User: The target is a PqqD family protein from the Bacillus cereus group, and the binder is an antibody Fv. Where do they meet?

Target: MIIRQNDMVSSTIHDEEVVLLDMSKEIYYGLEGATMLLWNELSDGPVDTIKILEKWKSKYDHSEEEVEHIFSQSLHELTSRDLVVIDT

Starting design: VH: EVQLVQSGAEVKKPGSSVKVSCKASGGSFSSYIISWVRQAPGQGLEWMGGYFLGMDVKNYAQKFQGRVTITADESTSTAYMELSSLRSEDTAVYYCARQEFFPTSTKLPLSLYILYWGQGTLVTVSS VL: DIQMTQSPSSLSASVGDRVTITCRASQSIETAVNWYQQKPGKAPKLLIYDASSLQSGVPSRFSGSGSGTDFTLTISSLQPEDFATYYCQQSLTRRITFGQGTKLEIK

Folding the sequences together gives this model.
């Protein structure tokens, strides 16, 4: 699937973490760890999740199952809050 | 140590404007949110607006939208609040306040609090 | 905007009393509530953040609880220096709002 950052979300770096502001909900969010990495994968526009997942499987010294779980959890945290959206 | 030092008390006529300054010391000025909160005599706290320099975003309470302007000068670490079209009900103590994120915020969403307040600036609007 | 309703608006109590102040949000704010103390002629002072976390330097007789829409500030044994006005404040959104305040007076 193709995912992208929500256009209504502004971001900045604060103390090596990403701080988001959802301009529509007026809520700040803090990203660290895997959720921050996933967010940053989308900095240059929409990306296919398959490409991100393949990149993570090759880059990190974890089992493919563990990488898939971390990716899925990170994607859920961002999409459930509408910080990341799925392109149709 | 963190300090917020505000400009002195002012007496204003209805229809005029007031600009209150807030000089911050300690820490990085761009890393926190400066908010303005007022308190009329014998009344509660009322948030007017805020400015997060690190994101260059401002927000104003609906009640003050169109009358309040919040600005900052990073080179002097000074924030400003200007309130126009003053009326007698604008008589209040005006506080600047520094909002910060939790030191250990690792969850979504972030929580914010105010640790540091200026001493307050009394603005009196009388005819 | 999220409205915060405090009760009571004032109360009288004696030194040593247990005091409870409540705050209700107009919608769920999870635990995003802070409590402040303000004495006459002074700026507010943070007591409790994130519903129940005690700020550094605040006496342990202060405690906070709640989640969702209903929140409580408790003083377990009132001291003379605790006579002040107390405010809750929602911090879920950047459009922060305060409760109307609770004035705590000596009996």
């Amino acid at each position: 699937m193709i995912i992208r950052q929500n256009d209504m979300v502004s971001s900045t770096i604060h103390d090596e973490e990403v701080v988001l502001l959802d301009m529509s909900k007026e809520i700040y969010y803090g990203l660290e760890g895997a959720t921050m990495l996933l967010w940053n994968e989308l900095s240059d526009g929409p990306v296919d999740t398959i490409k991100i997942l393949e990149k993570w499987k090759s880059k990190y010294d974890h089992s493919e199952e563990e990488v898939e779980h971390i990716f899925s959890q990170s994607l859920h945290e961002l999409t459930s809050r509408d910080l990341v959206v799925i392109d149709t | 140590e963190v300090q917020l030092v505000q400009s002195g008390a002012e007496v204003k006529k209805p229809g005029s404007s007031v600009k209150v300054s807030c000089k911050a010391s300690g820490g990085s000025f761009s890393s926190y949110i400066i908010s303005w909160v007022r308190q009329a005599p014998g009344q509660g706290l009322e948030w007017m607006g805020g400015y997060f320099l690190g994101m260059d975003v401002k927000n104003y309470a609906q009640k003050f939208q169109g009358r309040v302007t919040i600005t900052a000068d990073e080179s002097t670490s000074t924030a400003y609040m200007e309130l126009s079209s003053l009326r007698s009900e604008d008589t209040a103590v005006y506080y600047c306040a520094r909002q910060e994120f939790f030191p250990t915020s690792t969850k979504l969403p972030l929580s914010l609090y105010i640790l540091y307040w200026g001493q307050g600036t009394l603005v009196t609007v009388s005819s | 905007d999220i409205q915060m309703t405090q009760s009571p608006s004032s109360l009288s109590a004696s030194v040593g009393d247990r005091v409870t102040i409540t705050c209700r949000a107009s919608q769920s704010i999870e635990t995003a509530v802070n409590w402040y103390q303000q004495k006459p002629g002074k700026a507010p002072k943070l007591l409790i953040y994130d519903a129940s976390s005690l700020q550094s330097g605040v006496p342990s007789r202060f405690s906070g609880s709640g989640s969702g829409t209903d929140f409580t500030l408790t003083i377990s044994s009132l001291q003379p220096e605790d006579f002040a006005t107390y405010y809750c404040q929602q911090s879920l959104t950047r459009r922060i709002t305060f409760g109307q305040g609770t004035k705590l007076e000596i009996k």

Model: The site spans the target's strands and neighbouring helices. All structures and outcomes here are computed predictions, with no binding measurements behind them. Binder residues carry H: or L: for heavy or light chain, target residues have no prefix, and numbering is sequential along each chain. Each step is compared with the template, the best design so far.

User: What about H:G54T, H:T106A and L:L92W together?

Model: Initially, H:Gly54 makes a backbone hydrogen bond to Thr12, H:Thr106 touches Glu32, and L:Leu92 meets Ile27. Predicted binding is essentially unchanged, so the template stays. Tryptophan keeps the Ile27 contact, while the other two only graze their partners. A new backbone bond between H:Leu108 and Gly30 may compensate.

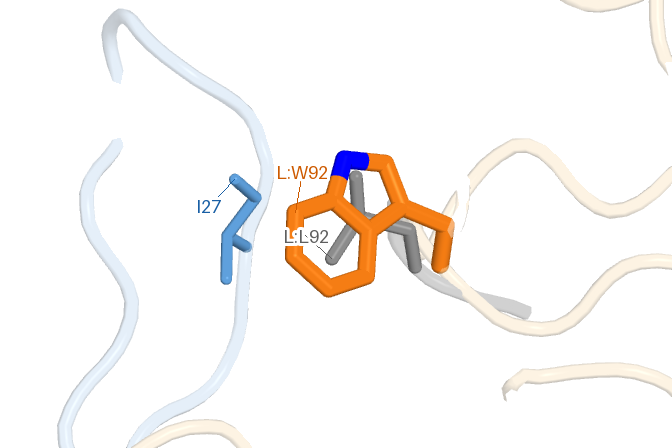
L:L92W beside Ile27, with the old side chain gray, the new one orange and target residues blue. Each close-up shows one of several predicted models, with close polar atoms joined by dashes; the description keeps to bonds found in a majority of the models.

User: And H:P109L, where proline rests against Ile27 and Tyr29?

Model: It is predicted to improve binding and enters the template. Leucine only brushes Ile27, Tyr28 and Tyr29, but H:Lys107 gains a salt bridge to Glu77 and H:Phe52 reaches Thr12. Removing proline's backbone constraint may let CDR-H3 settle better.

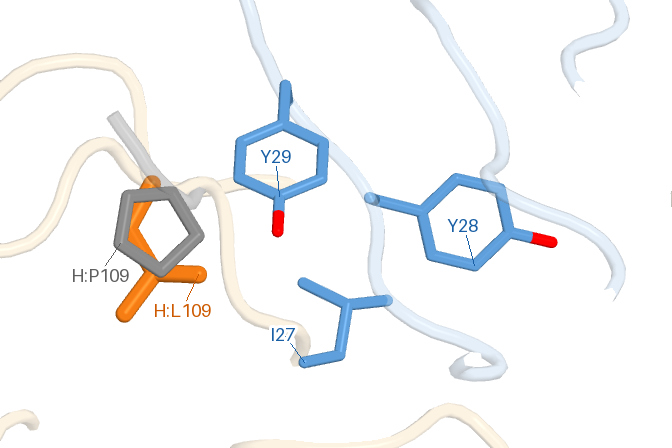
H:P109L beside Ile27, Tyr28 and Tyr29.

User: How do H:M55I, L:L92F and L:R95W fare?

Model: H:Met55 spans Ser10 to Thr12 and Val19 to Leu21, L:Leu92 touches Ile27, and L:Arg95 touches Glu26. The calculation disfavors the set. Both aromatics keep their partners, but isoleucine misses Val19 and Leu20, and H:Asn59 loses its hydrogen bond to Glu26. Methionine's reach may matter, though its effect is not isolated.

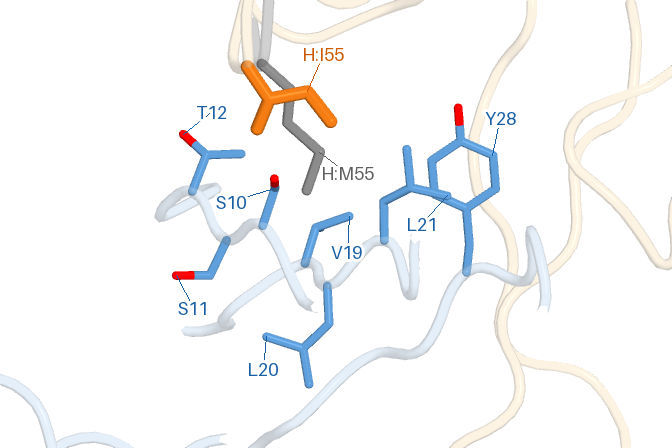
H:M55I among Ser10 to Thr12, Val19 to Leu21, and Tyr28.

User: What of H:F101W, H:L109F and H:L112D?

Model: H:Phe101 lies against Val19 and Tyr28, H:Leu109 skims Ile27 to Tyr29, and H:Leu112 contacts Tyr28. This is predicted to impair binding severely. The variant cannot be placed reliably, so its contacts are unknown. Extra bulk or a charge beside the hydrophobic patch could be responsible.

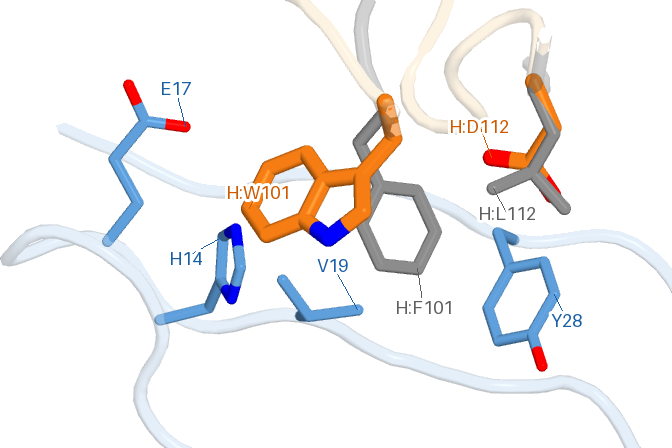
H:F101W and H:L112D laid onto the template's pose, near His14, Glu17, Val19 and Tyr28.

User: And H:F101V alone, replacing that ring against Val19 and Tyr28?

Model: It is disfavored by the calculation. Valine loses Tyr28 and hardly reaches His14 and Val19, suggesting it is too short to cover this patch.

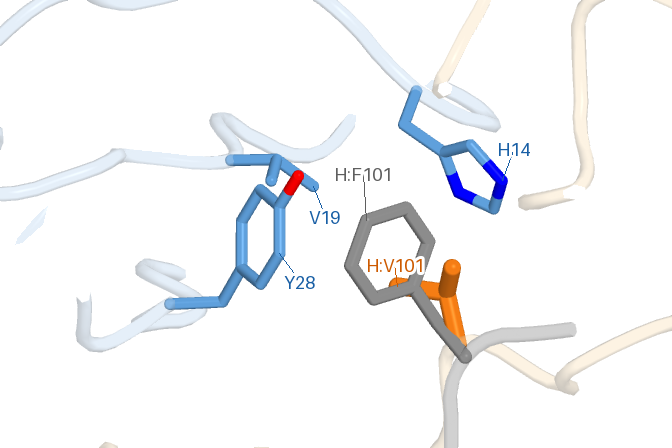
H:F101V beside His14, Val19 and Tyr28.

User: What happens with H:M55W, H:V57S and H:L109F?

Model: H:Met55 bridges the Ser10 and Val19 strands, H:Val57 touches Leu21, and H:Leu109 grazes Ile27 to Tyr29. The calculation strongly disfavors them. Tryptophan keeps methionine's partners, adding Tyr28 and a hydrogen bond to Ser10, and phenylalanine meets Tyr29. Serine loses Leu21, and H:Ser31 its backbone bond to His14. Crowding is possible, but the contacts do not explain so large a drop.

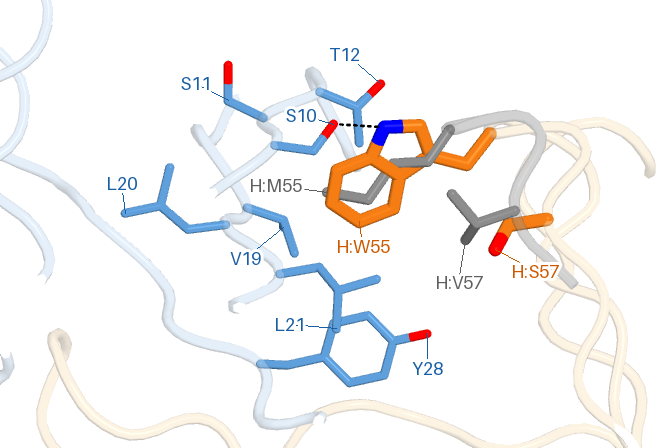
H:M55W and H:V57S near Ser10 to Thr12, Val19 to Leu21, and Tyr28.

User: What about L:L92Y, at the leucine touching Ile27?

Model: The calculation is indifferent, and leucine stays. Tyrosine also contacts Ile27, which seems to accept various large side chains. A salt bridge forms between L:Glu30 and Arg81, while H:Met55 loses Val19.

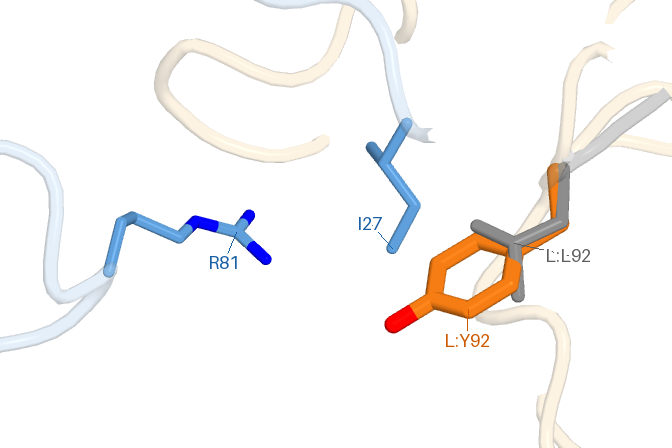
L:L92Y with Ile27 and Arg81.

User: And H:T106S, where threonine now just brushes Arg81?

Model: Predicted binding holds level, so it is not adopted. Serine is equally peripheral. H:Leu108 gains Leu78 and L:Glu30 pairs with Arg81, without evident benefit.

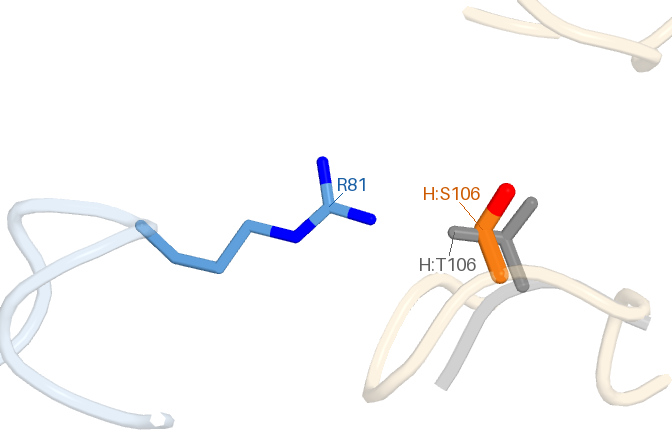
H:T106S beside Arg81.

User: How about H:T106V at that same light contact?

Model: The prediction is neutral, leaving the template as it is. Valine also only skims Arg81, so the hydroxyl appears dispensable.

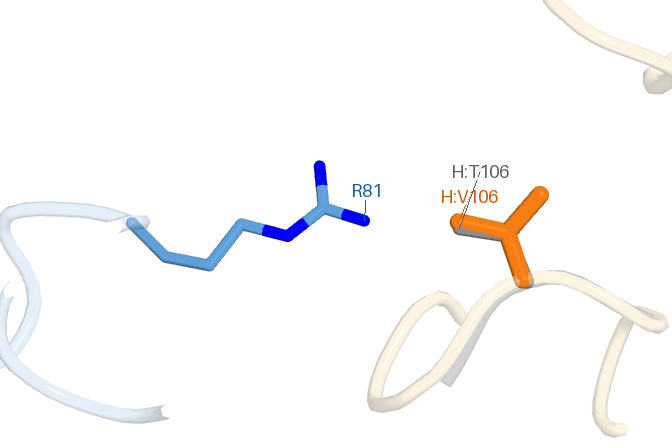
H:T106V beside Arg81.

User: What do H:I33Y, H:T106I and L:R95Y do?

Model: H:Ile33 rests on Tyr28, H:Thr106 grazes Arg81, and L:Arg95 meets Glu26. They are predicted to impair binding. Each position keeps its partner, and H:Tyr33 adds a hydrogen bond to Tyr28. However, H:Asn59 switches from Glu26 to Tyr28, H:Ser31 loses His14, and L:Leu92 loses Ile27. These shifts, or less positive charge near Glu26, may outweigh the gain.

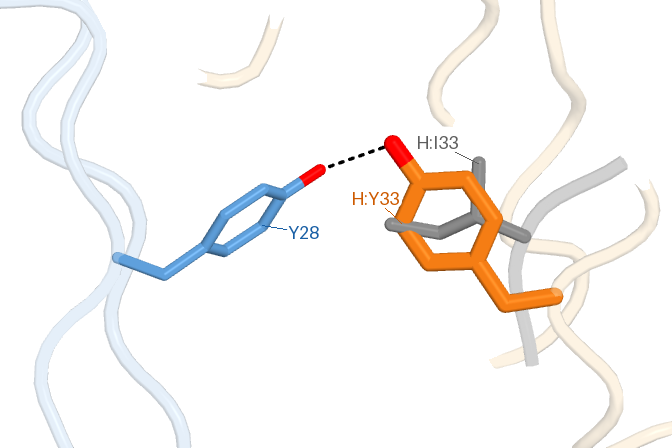
H:I33Y beside Tyr28.

User: And H:L108Q, H:L109T and H:L112Y?

Model: H:Leu108 nestles against Leu31, Thr35 and Glu77 with a backbone bond to Gly30, H:Leu109 skims Ile27 to Tyr29, and H:Leu112 touches Tyr28. The calculation disfavors the combination. Glutamine keeps the backbone bond, hydrogen-bonds to Glu77 and meets Arg81, but leaves Leu31 and Thr35. Threonine contacts Ile27, tyrosine loses Tyr28, and the H:Lys107 salt bridge breaks. Lost hydrophobic packing is a plausible cause.

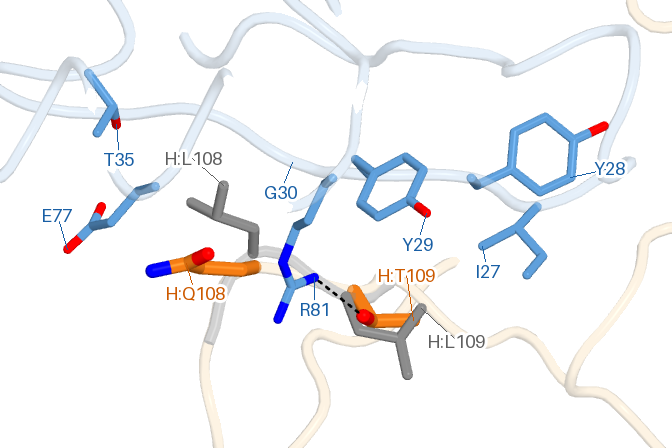
H:L108Q and H:L109T near Ile27 to Gly30, Thr35, Glu77 and Arg81.

User: What about H:L112P, at the leucine against Tyr28?

Model: It is predicted to impair binding. Proline still touches Tyr28, so contacts offer no explanation; its rigid backbone may suit the loop poorly.

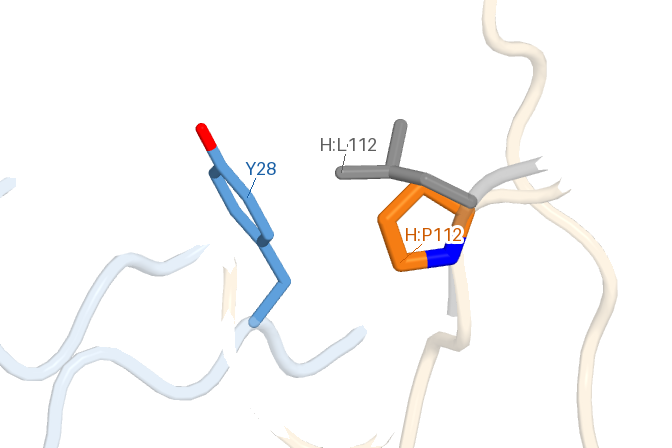
H:L112P beside Tyr28.

User: How do H:I33L, H:F102T and H:K107P fare?

Model: H:Ile33 touches Tyr28, H:Phe102 has no lasting target contact, and H:Lys107 makes a salt bridge to Glu77 and a backbone bond to Arg81. The calculation favors the trio, which joins the template. Leucine keeps Tyr28, threonine remains uninvolved, and proline merely grazes Glu77 and Arg81. L:Glu30 pairs with Arg81, but that also occurs in neutral and disfavored variants. Proline might steady the loop here, though no single mutation can be credited.

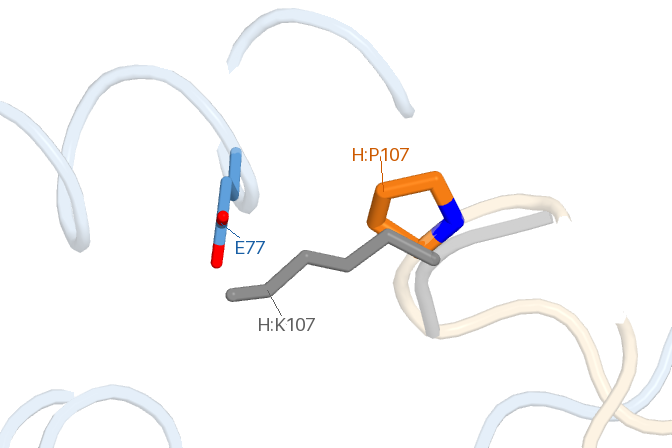
H:K107P beside Glu77.

User: What does H:T106S do in this template, where threonine still skims Arg81?

Model: Computed binding stays about the same, and threonine remains. Serine makes the same faint contact, probably too marginal to matter.

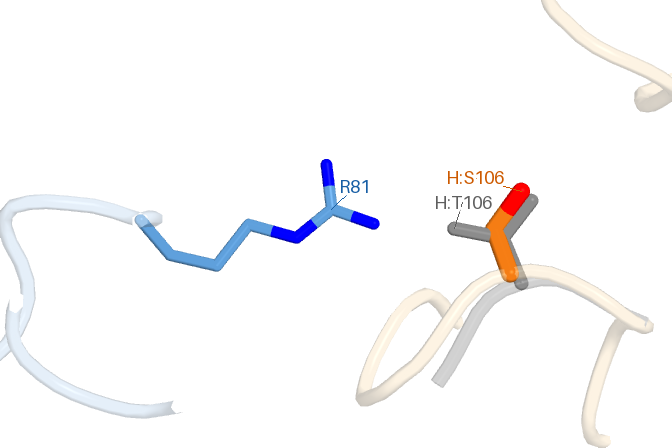
H:T106S near Arg81.

User: And H:G54N, H:P107E and L:L92P?

Model: The H:Gly54 backbone bonds to Thr12, H:Pro107 brushes Glu77 and Arg81, and L:Leu92 contacts Ile27. These are predicted to impair binding greatly. Asparagine hydrogen-bonds to Thr12 and the Ile13 backbone, and glutamate's backbone bonds to Arg81. But L:Pro92 scarcely reaches Ile27, H:Leu33 loses Tyr28, and L:Glu30 loses Arg81. Proline may distort CDR-L3, and glutamate may repel Glu77.

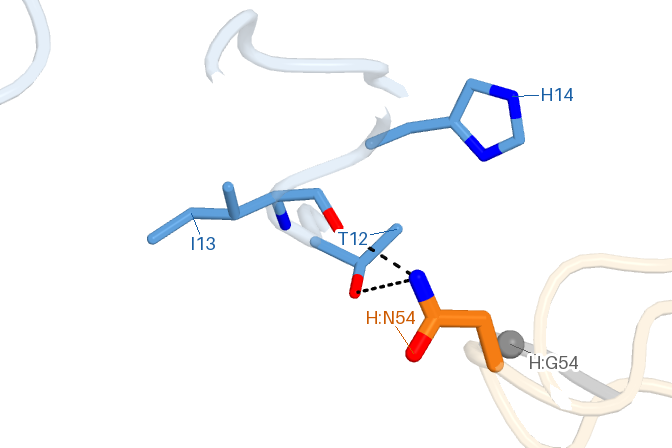
H:G54N beside Thr12, Ile13 and His14.

User: What of H:V57S, H:T106S and L:L92Y?

Model: H:Val57 now only grazes Leu21 and Tyr28, H:Thr106 skims Arg81, and L:Leu92 rests on Ile27. The set is favored by the calculation and carried forward. The serines lightly touch Leu21 and Arg81 respectively, tyrosine keeps Ile27, H:Leu108 gains Leu78, and H:Met55 loses Val19. H:T106S and L:L92Y are each neutral alone in earlier steps, so H:V57S or the combination may matter; the contacts do not settle it.

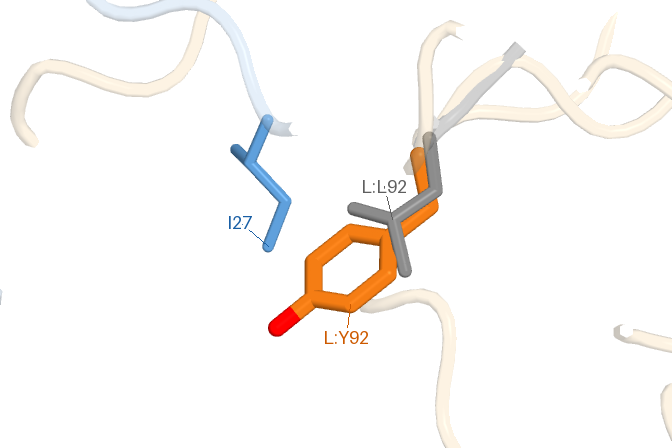
L:L92Y beside Ile27.

User: And H:L33D, L:Y92F and L:T93V?

Model: H:Leu33 lies against Tyr28, L:Tyr92 against Ile27, and L:Thr93 brushes Lys25 to Ile27. The calculation disfavors them. Phenylalanine keeps Ile27 and valine meets Glu26, but aspartate hardly reaches Tyr28, H:Gly54 loses its Thr12 bond, and L:Arg94 loses packing against Glu26. A charge replacing a hydrophobic partner of Tyr28 is one likely cost.

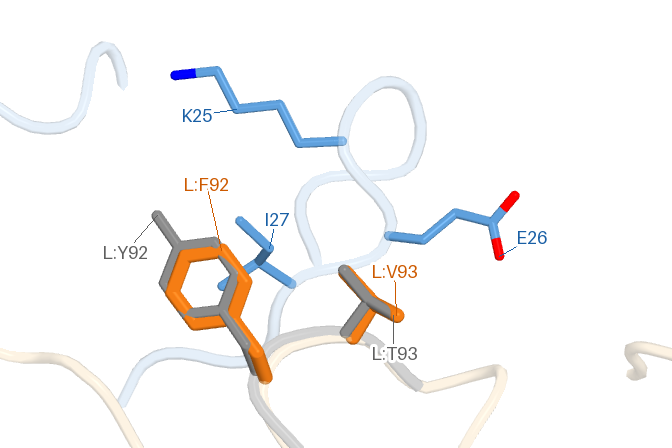
L:T93V and L:Y92F beside Lys25, Glu26 and Ile27.

User: Which design comes out best?

Model: The one carrying H:I33L, H:V57S, H:F102T, H:T106S, H:K107P, H:P109L and L:L92Y. It is strongly favored over the start by the calculation, and its interface is confidently predicted.

Final design: VH: EVQLVQSGAEVKKPGSSVKVSCKASGGSFSSYLISWVRQAPGQGLEWMGGYFLGMDSKNYAQKFQGRVTITADESTSTAYMELSSLRSEDTAVYYCARQEFTPTSSPLLLSLYILYWGQGTLVTVSS VL: DIQMTQSPSSLSASVGDRVTITCRASQSIETAVNWYQQKPGKAPKLLIYDASSLQSGVPSRFSGSGSGTDFTLTISSLQPEDFATYYCQQSYTRRITFGQGTKLEIK

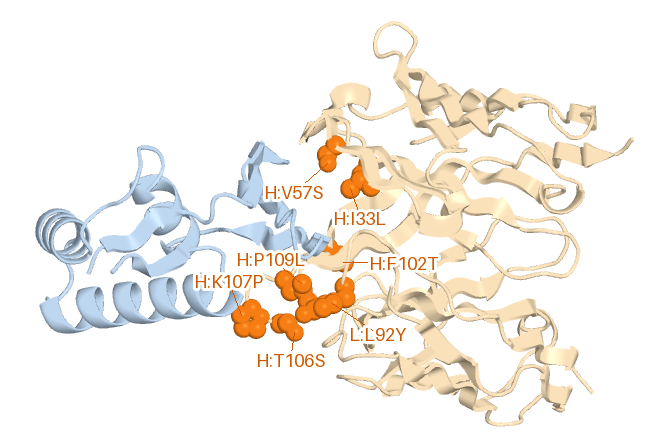
The final complex, with the target pale blue, the binder pale orange and mutated side chains as orange spheres.

User: What does this target want from a binder?

Model: The predictions favor hydrophobic cover around Tyr28 and Val19, from aromatic H:Phe52 and H:Phe101 and aliphatic H:Leu33, H:Leu110 and H:Leu112. Long, flexible H:Met55 spans the strands, H:Leu108 reaches the helices, and a leucine or aromatic at L:92 covers Ile27. Backbone bonds from H:Gly54, H:Leu108, H:Leu110 and L:Arg94 hold the loops to the strands, and L:Arg94 pairs its charge with Glu26. H:Phe52, H:Leu110 and L:Arg94 are never varied, so their roles rest on modelled contacts alone.

H:106 is tolerant, while proline depends on position: accepted at H:107, better replaced at H:109 and disfavored at H:112. The predictions argue against shrinking H:Phe101 and, less certainly because those mutations come in groups, against aspartate beside Tyr28, tryptophan at H:55 or H:101, and a polar residue at H:108. Extra hydrogen bonds alone do not ensure better predicted binding.